Our target is a UPF0033 domain-containing protein from Vibrio.

Here is its sequence: MERLLDLRAERCPMALLLAKRYVTTLTVGEEAEVILSDESSFQDVERYFRLKNHLVISEKIDDGFRLKVVIQN

And here is the starting antibody Fv, numbered sequentially along each chain: VH: QVQLVQSGAEVKKPGASVKVSCKASGYNFLNSEIHWVRQAPGQGLEWMGRIVPPYGITKYAPRLQDRVTMTRDTSTSTVYMELSSLRSEDTAVYYCARDHSGPFGYWGQGTTVTVSS VL: DVVMTQSPLSLPVTLGQPASISCKSSQSLERGNRITYLNWFQQRPGQSPRRLIYEGSKRASGVPDRFSGSGSGTDFTLKISRVEAEDVGVYYCMQTQQTPYTFGQGTRLEIK

Modelled complex:
């Protein structure tokens, strides 16, 4: 089942907190997407995922920003 | 402008393999997944799988997972789909598509693969 | 696998008149009430598919506003408010709620 967390209605600090809580429910090898509308929140969440050494791809999209993460630890 | 340009038409015998390429341009190849979808003559669309280009991670349709392999070459911004042990029912147009603001925002032109004895 | 069922399979329409295509899924295409995993594609004769709608109702860039998507849960509709000659083709719904991604059978729109 695809895992998507839509945070477009959220701003930091809540966006980051929710992204952190969500990925703690995932195990190694699981994939998730996070969608954000706010650039600052996107940068904070991306930085967090990379700091945790997860595999990350990211792209600016038409109505926000998209992160795809593959859990590594 | 975003483009996905696929390799040319192929004619194969049953039991052979085919490898179709999809060259991406106009965006950062490493930023989105590429999917493969096929369409048998006069039929609908079937999702085959997808690849995540920076890492080479794949997910395949269960019906095809024992015969399909997807790879990429990041230096040429190209993905490949290889289908082995071909049968006549594999005759189809094969499309690559990339995600952008949701699934399958851009599509390649299609590659016709004909499997005939 | 999620089964996607379109109706009608053939849709003759008079130019300038509205058209409506139904798509039903065997499972809900929502996670909560925020994201709808339903997409619509158009395939004109001899061409690759083109995305029209994503997330159930969001119109893709460059798609005319005469195209609209609606619905929720398991029942979805694509509407064309005024059919033009260029709208001839086959329309597909597709779910991305879970792999394998699956398409409806297609609806062939023709001008009568």
């Amino acid at each position: 089942m695809e895992r998507l967390l839509d945070l477009r209605a959220e701003r930091c600090p809540m966006a980051l907190l929710l992204a952190k809580r969500y990925v703690t429910t995932l195990t190694v090898g699981e994939e998730a997407e996070v969608i954000l509308s706010d650039e600052s929140s996107f940068q904070d969440v991306e930085r967090y995922f990379r700091l945790k050494n997860h595999l990350v791809i990211s792209e600016k999209i038409d109505d926000g920003f998209r992160l795809k993460v593959v859990i590594q630890n | 402008q975003v483009q996905l340009v696929q390799s040319g038409a192929e004619v194969k015998k049953p039991g052979a393999s085919v490898k179709v390429s999809c060259k991406a341009s106009g965006y950062n190849f490493l930023n989105s997944e590429i999917h493969w979808v096929r369409q048998a003559p006069g039929q609908g669309l079937e999702w085959m799988g997808r690849i995540v280009p920076p890492y080479g991670i794949t997910k395949y349709a269960p019906r095809l997972q024992d015969r399909v392999t997807m790879t990429r070459d990041t230096s040429t911004s190209t993905v490949y789909m290889e289908l082995s042990s071909l049968r006549s029912e594999d005759t189809a147009v094969y499309y690559c598509a990339r995600d952008h603001s949701g699934p399958f925002g851009y599509w390649g032109q299609g590659t016709t693969v004909t499997v005939s004895s | 696998d999620v089964v996607m069922t379109q109706s009608p399979l053939s849709l003759p329409v008079t130019l300038g008149q509205p058209a409506s295509i139904s798509c039903k899924s065997s499972q809900s295409l929502e996670r909560g009430n925020r994201i709808t995993y339903l997409n619509w594609f158009q395939q004109r004769p001899g061409q690759s598919p083109r995305r029209l709608i994503y997330e159930g109702s969001k119109r893709a860039s460059g798609v005319p506003d005469r195209f609209s998507g609606s619905g929720s849960g398991t029942d979805f509709t694509l509407k064309i408010s005024r059919v033009e000659a260029e709208d001839v083709g086959v329309y597909y719904c597709m779910q991305t709620q879970q792999t394998p991604y699956t398409f409806g059978q297609g609806t062939r729109l023709e001008i009568k």

All the structures and effects on binding are computed, and none has been tested experimentally.

The first trial is heavy V52I, in CDR-H2, where the valine rests against Ile57 on a target strand. The complex is predicted to be much tighter than with the starting design. Isoleucine keeps the same partner, and its extra carbon may fill that hydrophobic contact better, although hydrogen bonds also change elsewhere. This variant becomes the reference, the best design so far, on which we build and against which we compare.

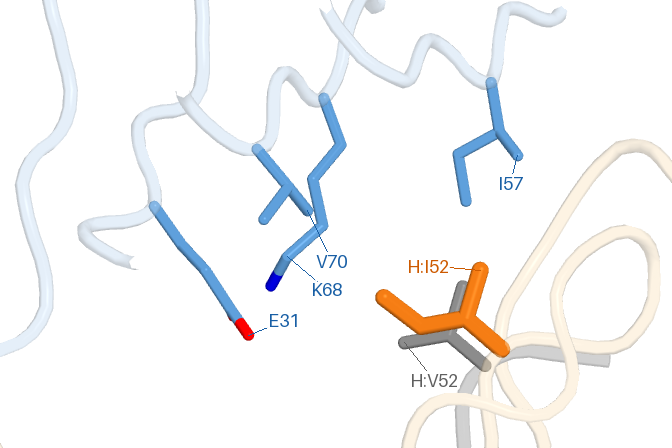
Heavy V52I, with the old side chain in gray, the new in orange, and target Glu31, Ile57, Lys68 and Val70 in blue. Throughout, dashed lines are the polar contacts of just the one model drawn; the text counts only contacts that most of the models share.

Next is light R31L, in CDR-L1, where the arginine lies against target Met1. Put simply, we expect the binder to stick about as before, so the reference stays. Leucine also reaches Met1, suggesting that this contact needs no charge. Heavy Glu33 loses its salt bridge to target Arg66 at no apparent cost.

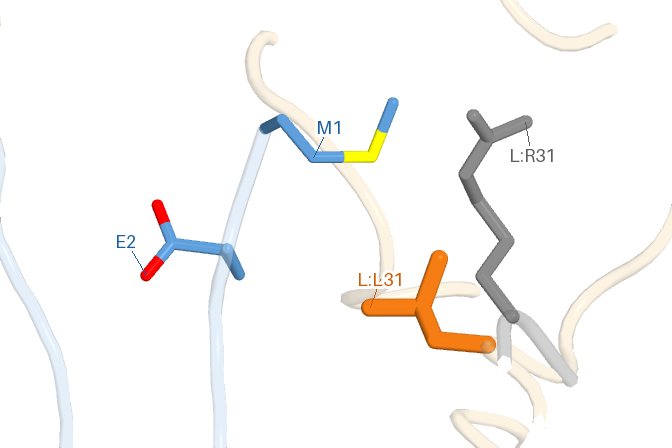
Light R31L, with target Met1 and Glu2.

Now take light Y54F+K58A. Framework Tyr54 grazes target Asp63, while Lys58, in CDR-L2, forms a salt bridge with that aspartate and sits near target Arg8. In the model, this looks like a far worse binder than the reference. It cannot be placed reliably on the target. Losing the salt bridge is a plausible cause, but we cannot separate the mutations.

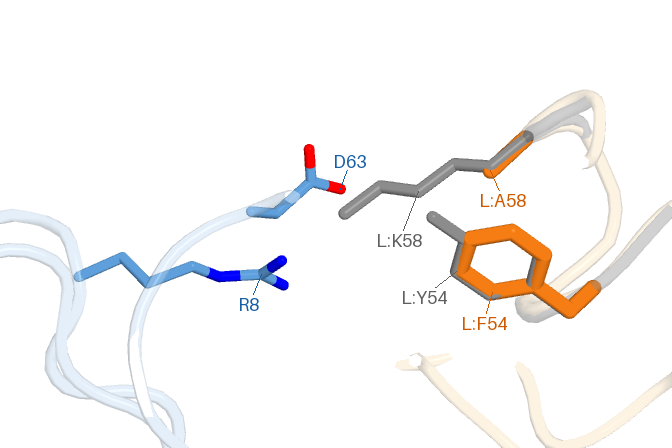
Light Y54F+K58A laid onto the earlier pose, with target Arg8 and Asp63.

Heavy N31D + light Q97R changes both chains. Heavy Asn31, in CDR-H1, contacts target Ser58 and Glu59 and hydrogen-bonds to the Ser58 backbone. Light Gln97, in CDR-L3, touches target Met1 and bonds backbone to backbone with Glu2. The predicted verdict is strongly unfavorable. No trustworthy pose emerges. Aspartate might repel Glu59, though either mutation could be responsible.

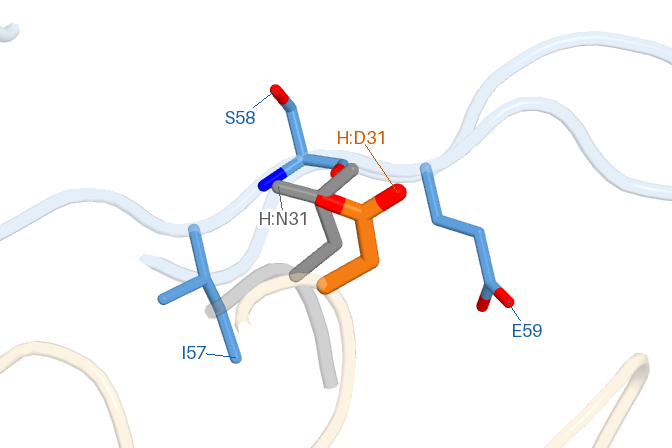
Heavy N31D, with target Ile57, Ser58 and Glu59.

Heavy E33D shortens a CDR-H1 glutamate that forms salt bridges with target Arg66 and Lys68. The modeled complex is looser than with the reference. Aspartate keeps Lys68, loses Arg66, and sits near the target's own Glu2 and Glu33. Shorter reach may place the charge less well, since losing Arg66 was tolerated earlier.

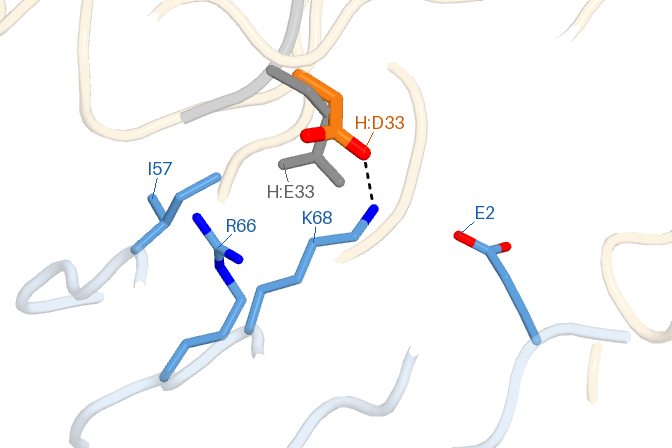
Heavy E33D, with target Glu2, Ile57, Arg66 and Lys68.

Consider heavy L30T+Y55A. Leu30, in CDR-H1, only brushes target Ile57. Tyr55, in CDR-H2, lies against target Leu55 and Val56 and hydrogen-bonds to the Val56 backbone. The pair is predicted to make the binder stick less tightly. Threonine still brushes Ile57, while alanine retains only the Leu55 contact. That makes the missing tyrosine the likelier cause, though the trial does not isolate it.

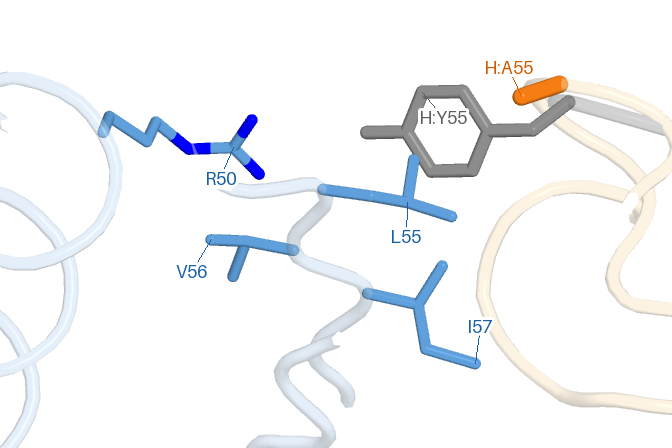
Heavy Y55A, with target Arg50, Leu55, Val56 and Ile57.

Heavy Y55G + light Q97R replaces that same tyrosine, along with the glutamine beside target Met1 and Glu2. Computationally, this looks like a worse binder than the reference. Glycine scarcely reaches target Leu55, and arginine scarcely reaches Glu2. Both sites lose packing and a hydrogen bond to the target backbone, so either could contribute.

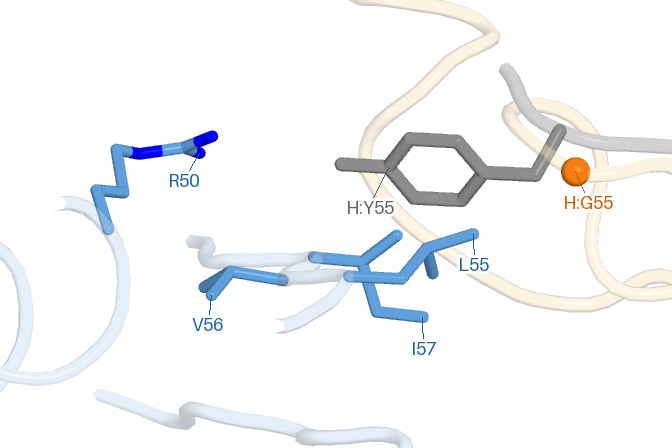
Heavy Y55G, with target Arg50, Leu55, Val56 and Ile57.

We move to CDR-H3 with heavy S101L. The serine nestles against Asp62, in a target loop, and hydrogen-bonds to its backbone. Here the computed verdict is strongly unfavorable. There is no dependable pose to inspect, but leucine lacks the hydroxyl and may be too bulky for this polar spot.

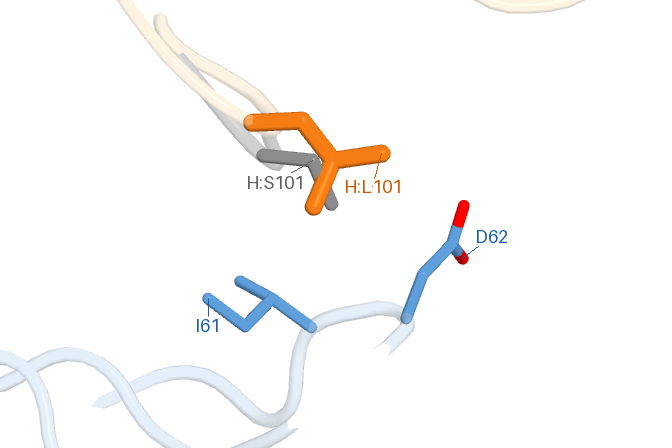
Heavy S101L, with target Ile61 and Asp62.

Heavy N31F puts an aromatic ring where asparagine meets target Ser58 and Glu59. The complex is predicted to be much looser than with the reference. Its arrangement is uncertain, so we can only infer that a large ring, unable to make asparagine's hydrogen bond, suits this strand poorly.

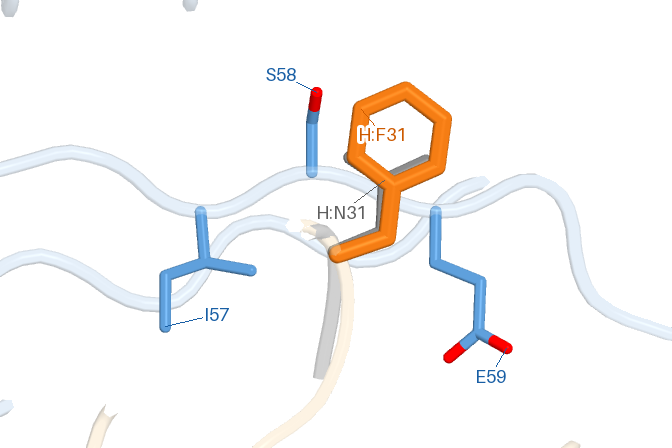
Heavy N31F, with target Ile57, Ser58 and Glu59.

Heavy N31I swaps the same asparagine, bonded to target Ser58, for a branched hydrocarbon. We expect this binder to stick less tightly. The pose shifts, with isoleucine touching target Ile57, Ser58, Glu59 and Arg66, and its backbone bonding to Arg66 and Lys68. But the Ser58 hydrogen bond disappears, as do the salt bridges of heavy Glu33 and Arg50. The added contacts apparently cannot repay those losses.

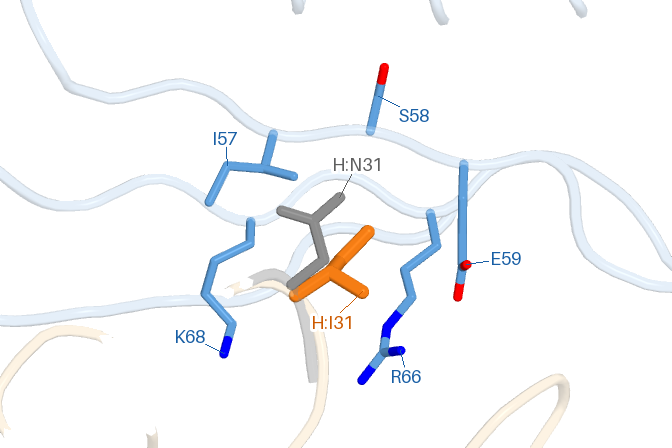
Heavy N31I, with the old binder laid onto the new pose beside target Ile57, Ser58, Glu59, Arg66 and Lys68.

Light Q98H changes a CDR-L3 glutamine that touches target Met1. The modeled variant looks neither better nor worse than the reference, which we keep. Histidine preserves the contact, so either side chain seems adequate. A new hydrogen bond from heavy His100 to target Asp62 brings no evident benefit.

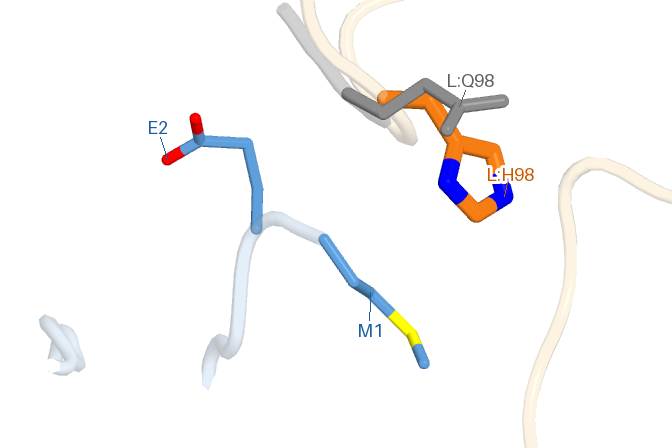
Light Q98H, with target Met1 and Glu2.

Heavy N31T returns us to the asparagine at target Ser58 and Glu59, now with a small polar replacement. The predicted verdict is unfavorable. Threonine touches Glu59 and its backbone bonds to target Arg66, but the Ser58 contacts go, along with heavy Glu33's bridge to Arg66. Polarity alone seems insufficient, and the amide's geometry probably matters.

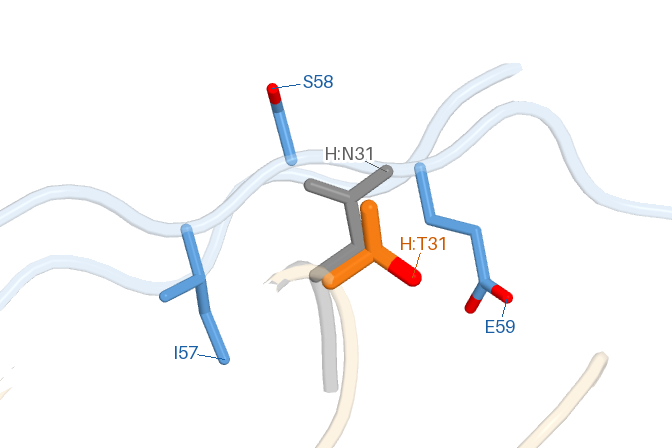
Heavy N31T, with target Ile57, Ser58 and Glu59.

Heavy P54A replaces a CDR-H2 proline resting on target Ile57. The computed complex is tighter, and this becomes the reference. Alanine hardly touches Ile57, but neighboring heavy Tyr55 now does. Removing the proline may let the loop settle more favorably, even though heavy Glu33 loses its bridge to target Arg66 and heavy His100 its hydrogen bond to target Glu59.

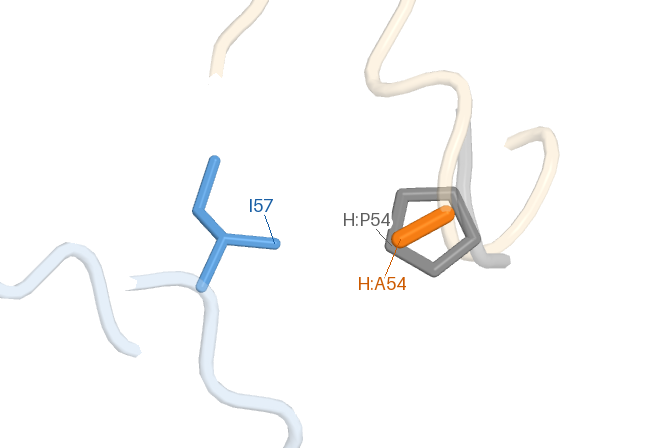
Heavy P54A, with target Ile57.

Next comes heavy S101H + light R31K. In this reference, the serine bonds to both backbone and side chain of target Asp62, and the arginine touches target Met1 and Arg3. Put simply, the binder is predicted to stick far less tightly. Histidine contacts target Ile61 and Asp62 without those hydrogen bonds, and lysine finds no stable partner. This fits a need for serine, though the light mutation may share the blame.

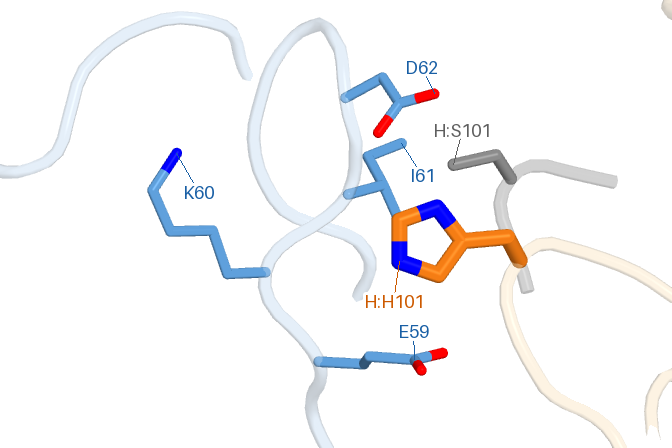
Heavy S101H, with target Glu59, Lys60, Ile61 and Asp62.

Now consider light Y37F+T99K. Tyr37, in CDR-L1, lies against target Leu4 and hydrogen-bonds to its backbone, while Thr99, in CDR-L3, has no lasting contact. In the model, this looks like a far better binder, and it becomes the reference. Phenylalanine keeps the packing without the hydrogen bond. Lysine forms a salt bridge with target Glu2, despite nearby target Lys68, and light Gln97 regains its hold on Met1 and Glu2. The new charge pair is an appealing explanation, but neither mutation is tested alone.

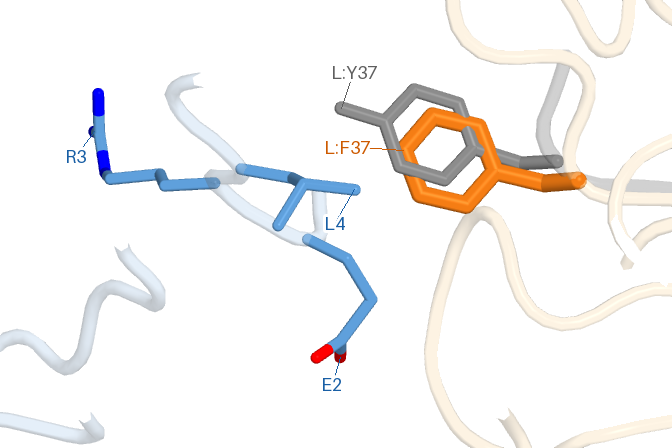
Light Y37F, with target Glu2, Arg3 and Leu4.

Heavy I57W enlarges a CDR-H2 residue that sits against target Val70. The computed verdict is strongly unfavorable. Tryptophan still touches Val70, and the contacts do not explain the drop. Its bulk may simply be hard to accommodate.

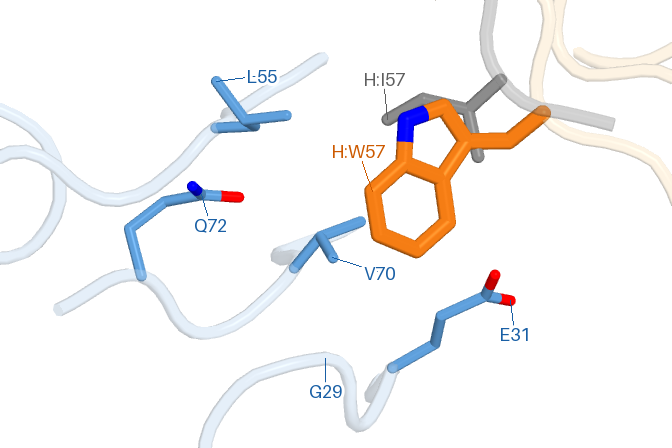
Heavy I57W, with target Gly29, Glu31, Leu55, Val70 and Gln72.

Heavy L30I alters the CDR-H1 leucine that grazes target Ile57. The complex is predicted to be about as tight as with the reference, which stays. Isoleucine is just as peripheral, and new contacts from heavy His100 to target Glu59 and Lys60 make no clear difference.

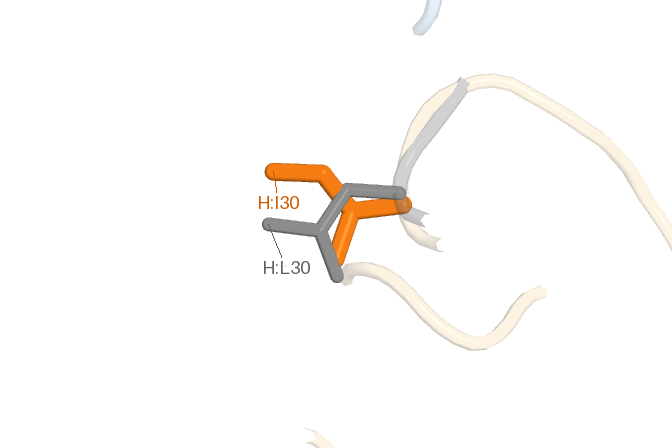
Heavy L30I, with no target residue close enough to draw.

The best design in this ranked series therefore carries heavy V52I+P54A and light Y37F+T99K, and it is predicted to bind far better than the start.

Here is its sequence: VH: QVQLVQSGAEVKKPGASVKVSCKASGYNFLNSEIHWVRQAPGQGLEWMGRIIPAYGITKYAPRLQDRVTMTRDTSTSTVYMELSSLRSEDTAVYYCARDHSGPFGYWGQGTTVTVSS VL: DVVMTQSPLSLPVTLGQPASISCKSSQSLERGNRITFLNWFQQRPGQSPRRLIYEGSKRASGVPDRFSGSGSGTDFTLKISRVEAEDVGVYYCMQTQQKPYTFGQGTRLEIK

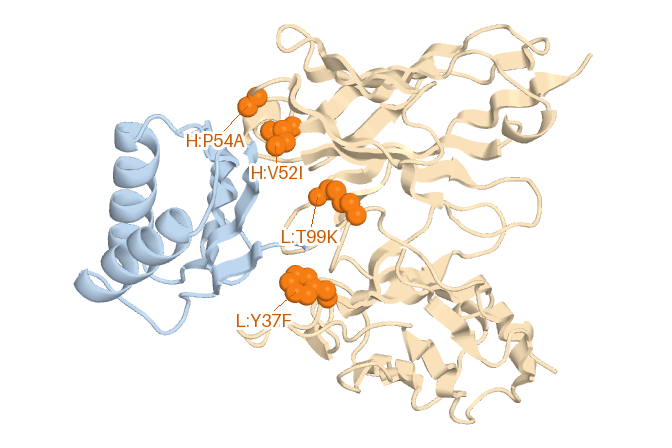
The final complex, with the target in pale blue, the binder in pale orange, and side chains that differ from the start as orange spheres.

So what does this target want? Around its Leu55, Val56, Ile57 and Val70, the predictions favor fitted hydrophobic packing: isoleucines at heavy 52 and 57, alanine at heavy 54, and a tyrosine at heavy 55 that also bonds to the target backbone. They favor compact hydrogen-bonding side chains too, with heavy Asn31 at target Ser58 and heavy Ser101 at target Asp62.

The favored design surrounds these contacts with complementary charges. Heavy Glu33, Arg50 and Arg98 meet target Lys68, Glu31 and Glu59, respectively, while light Glu55, Lys58 and Lys99 meet target Arg8, Asp63 and Glu2. Light Phe37 covers target Leu4, and its support comes only in combination with light Lys99.

Heavy 30 and light 31 and 98 tolerate the single mutations tried. The predictions argue against replacing heavy Asn31, shortening heavy Glu33, or adding bulk at heavy 57 or 101. With less certainty, because the evidence comes from paired mutations, they also argue against trimming away heavy Tyr55 or light Lys58.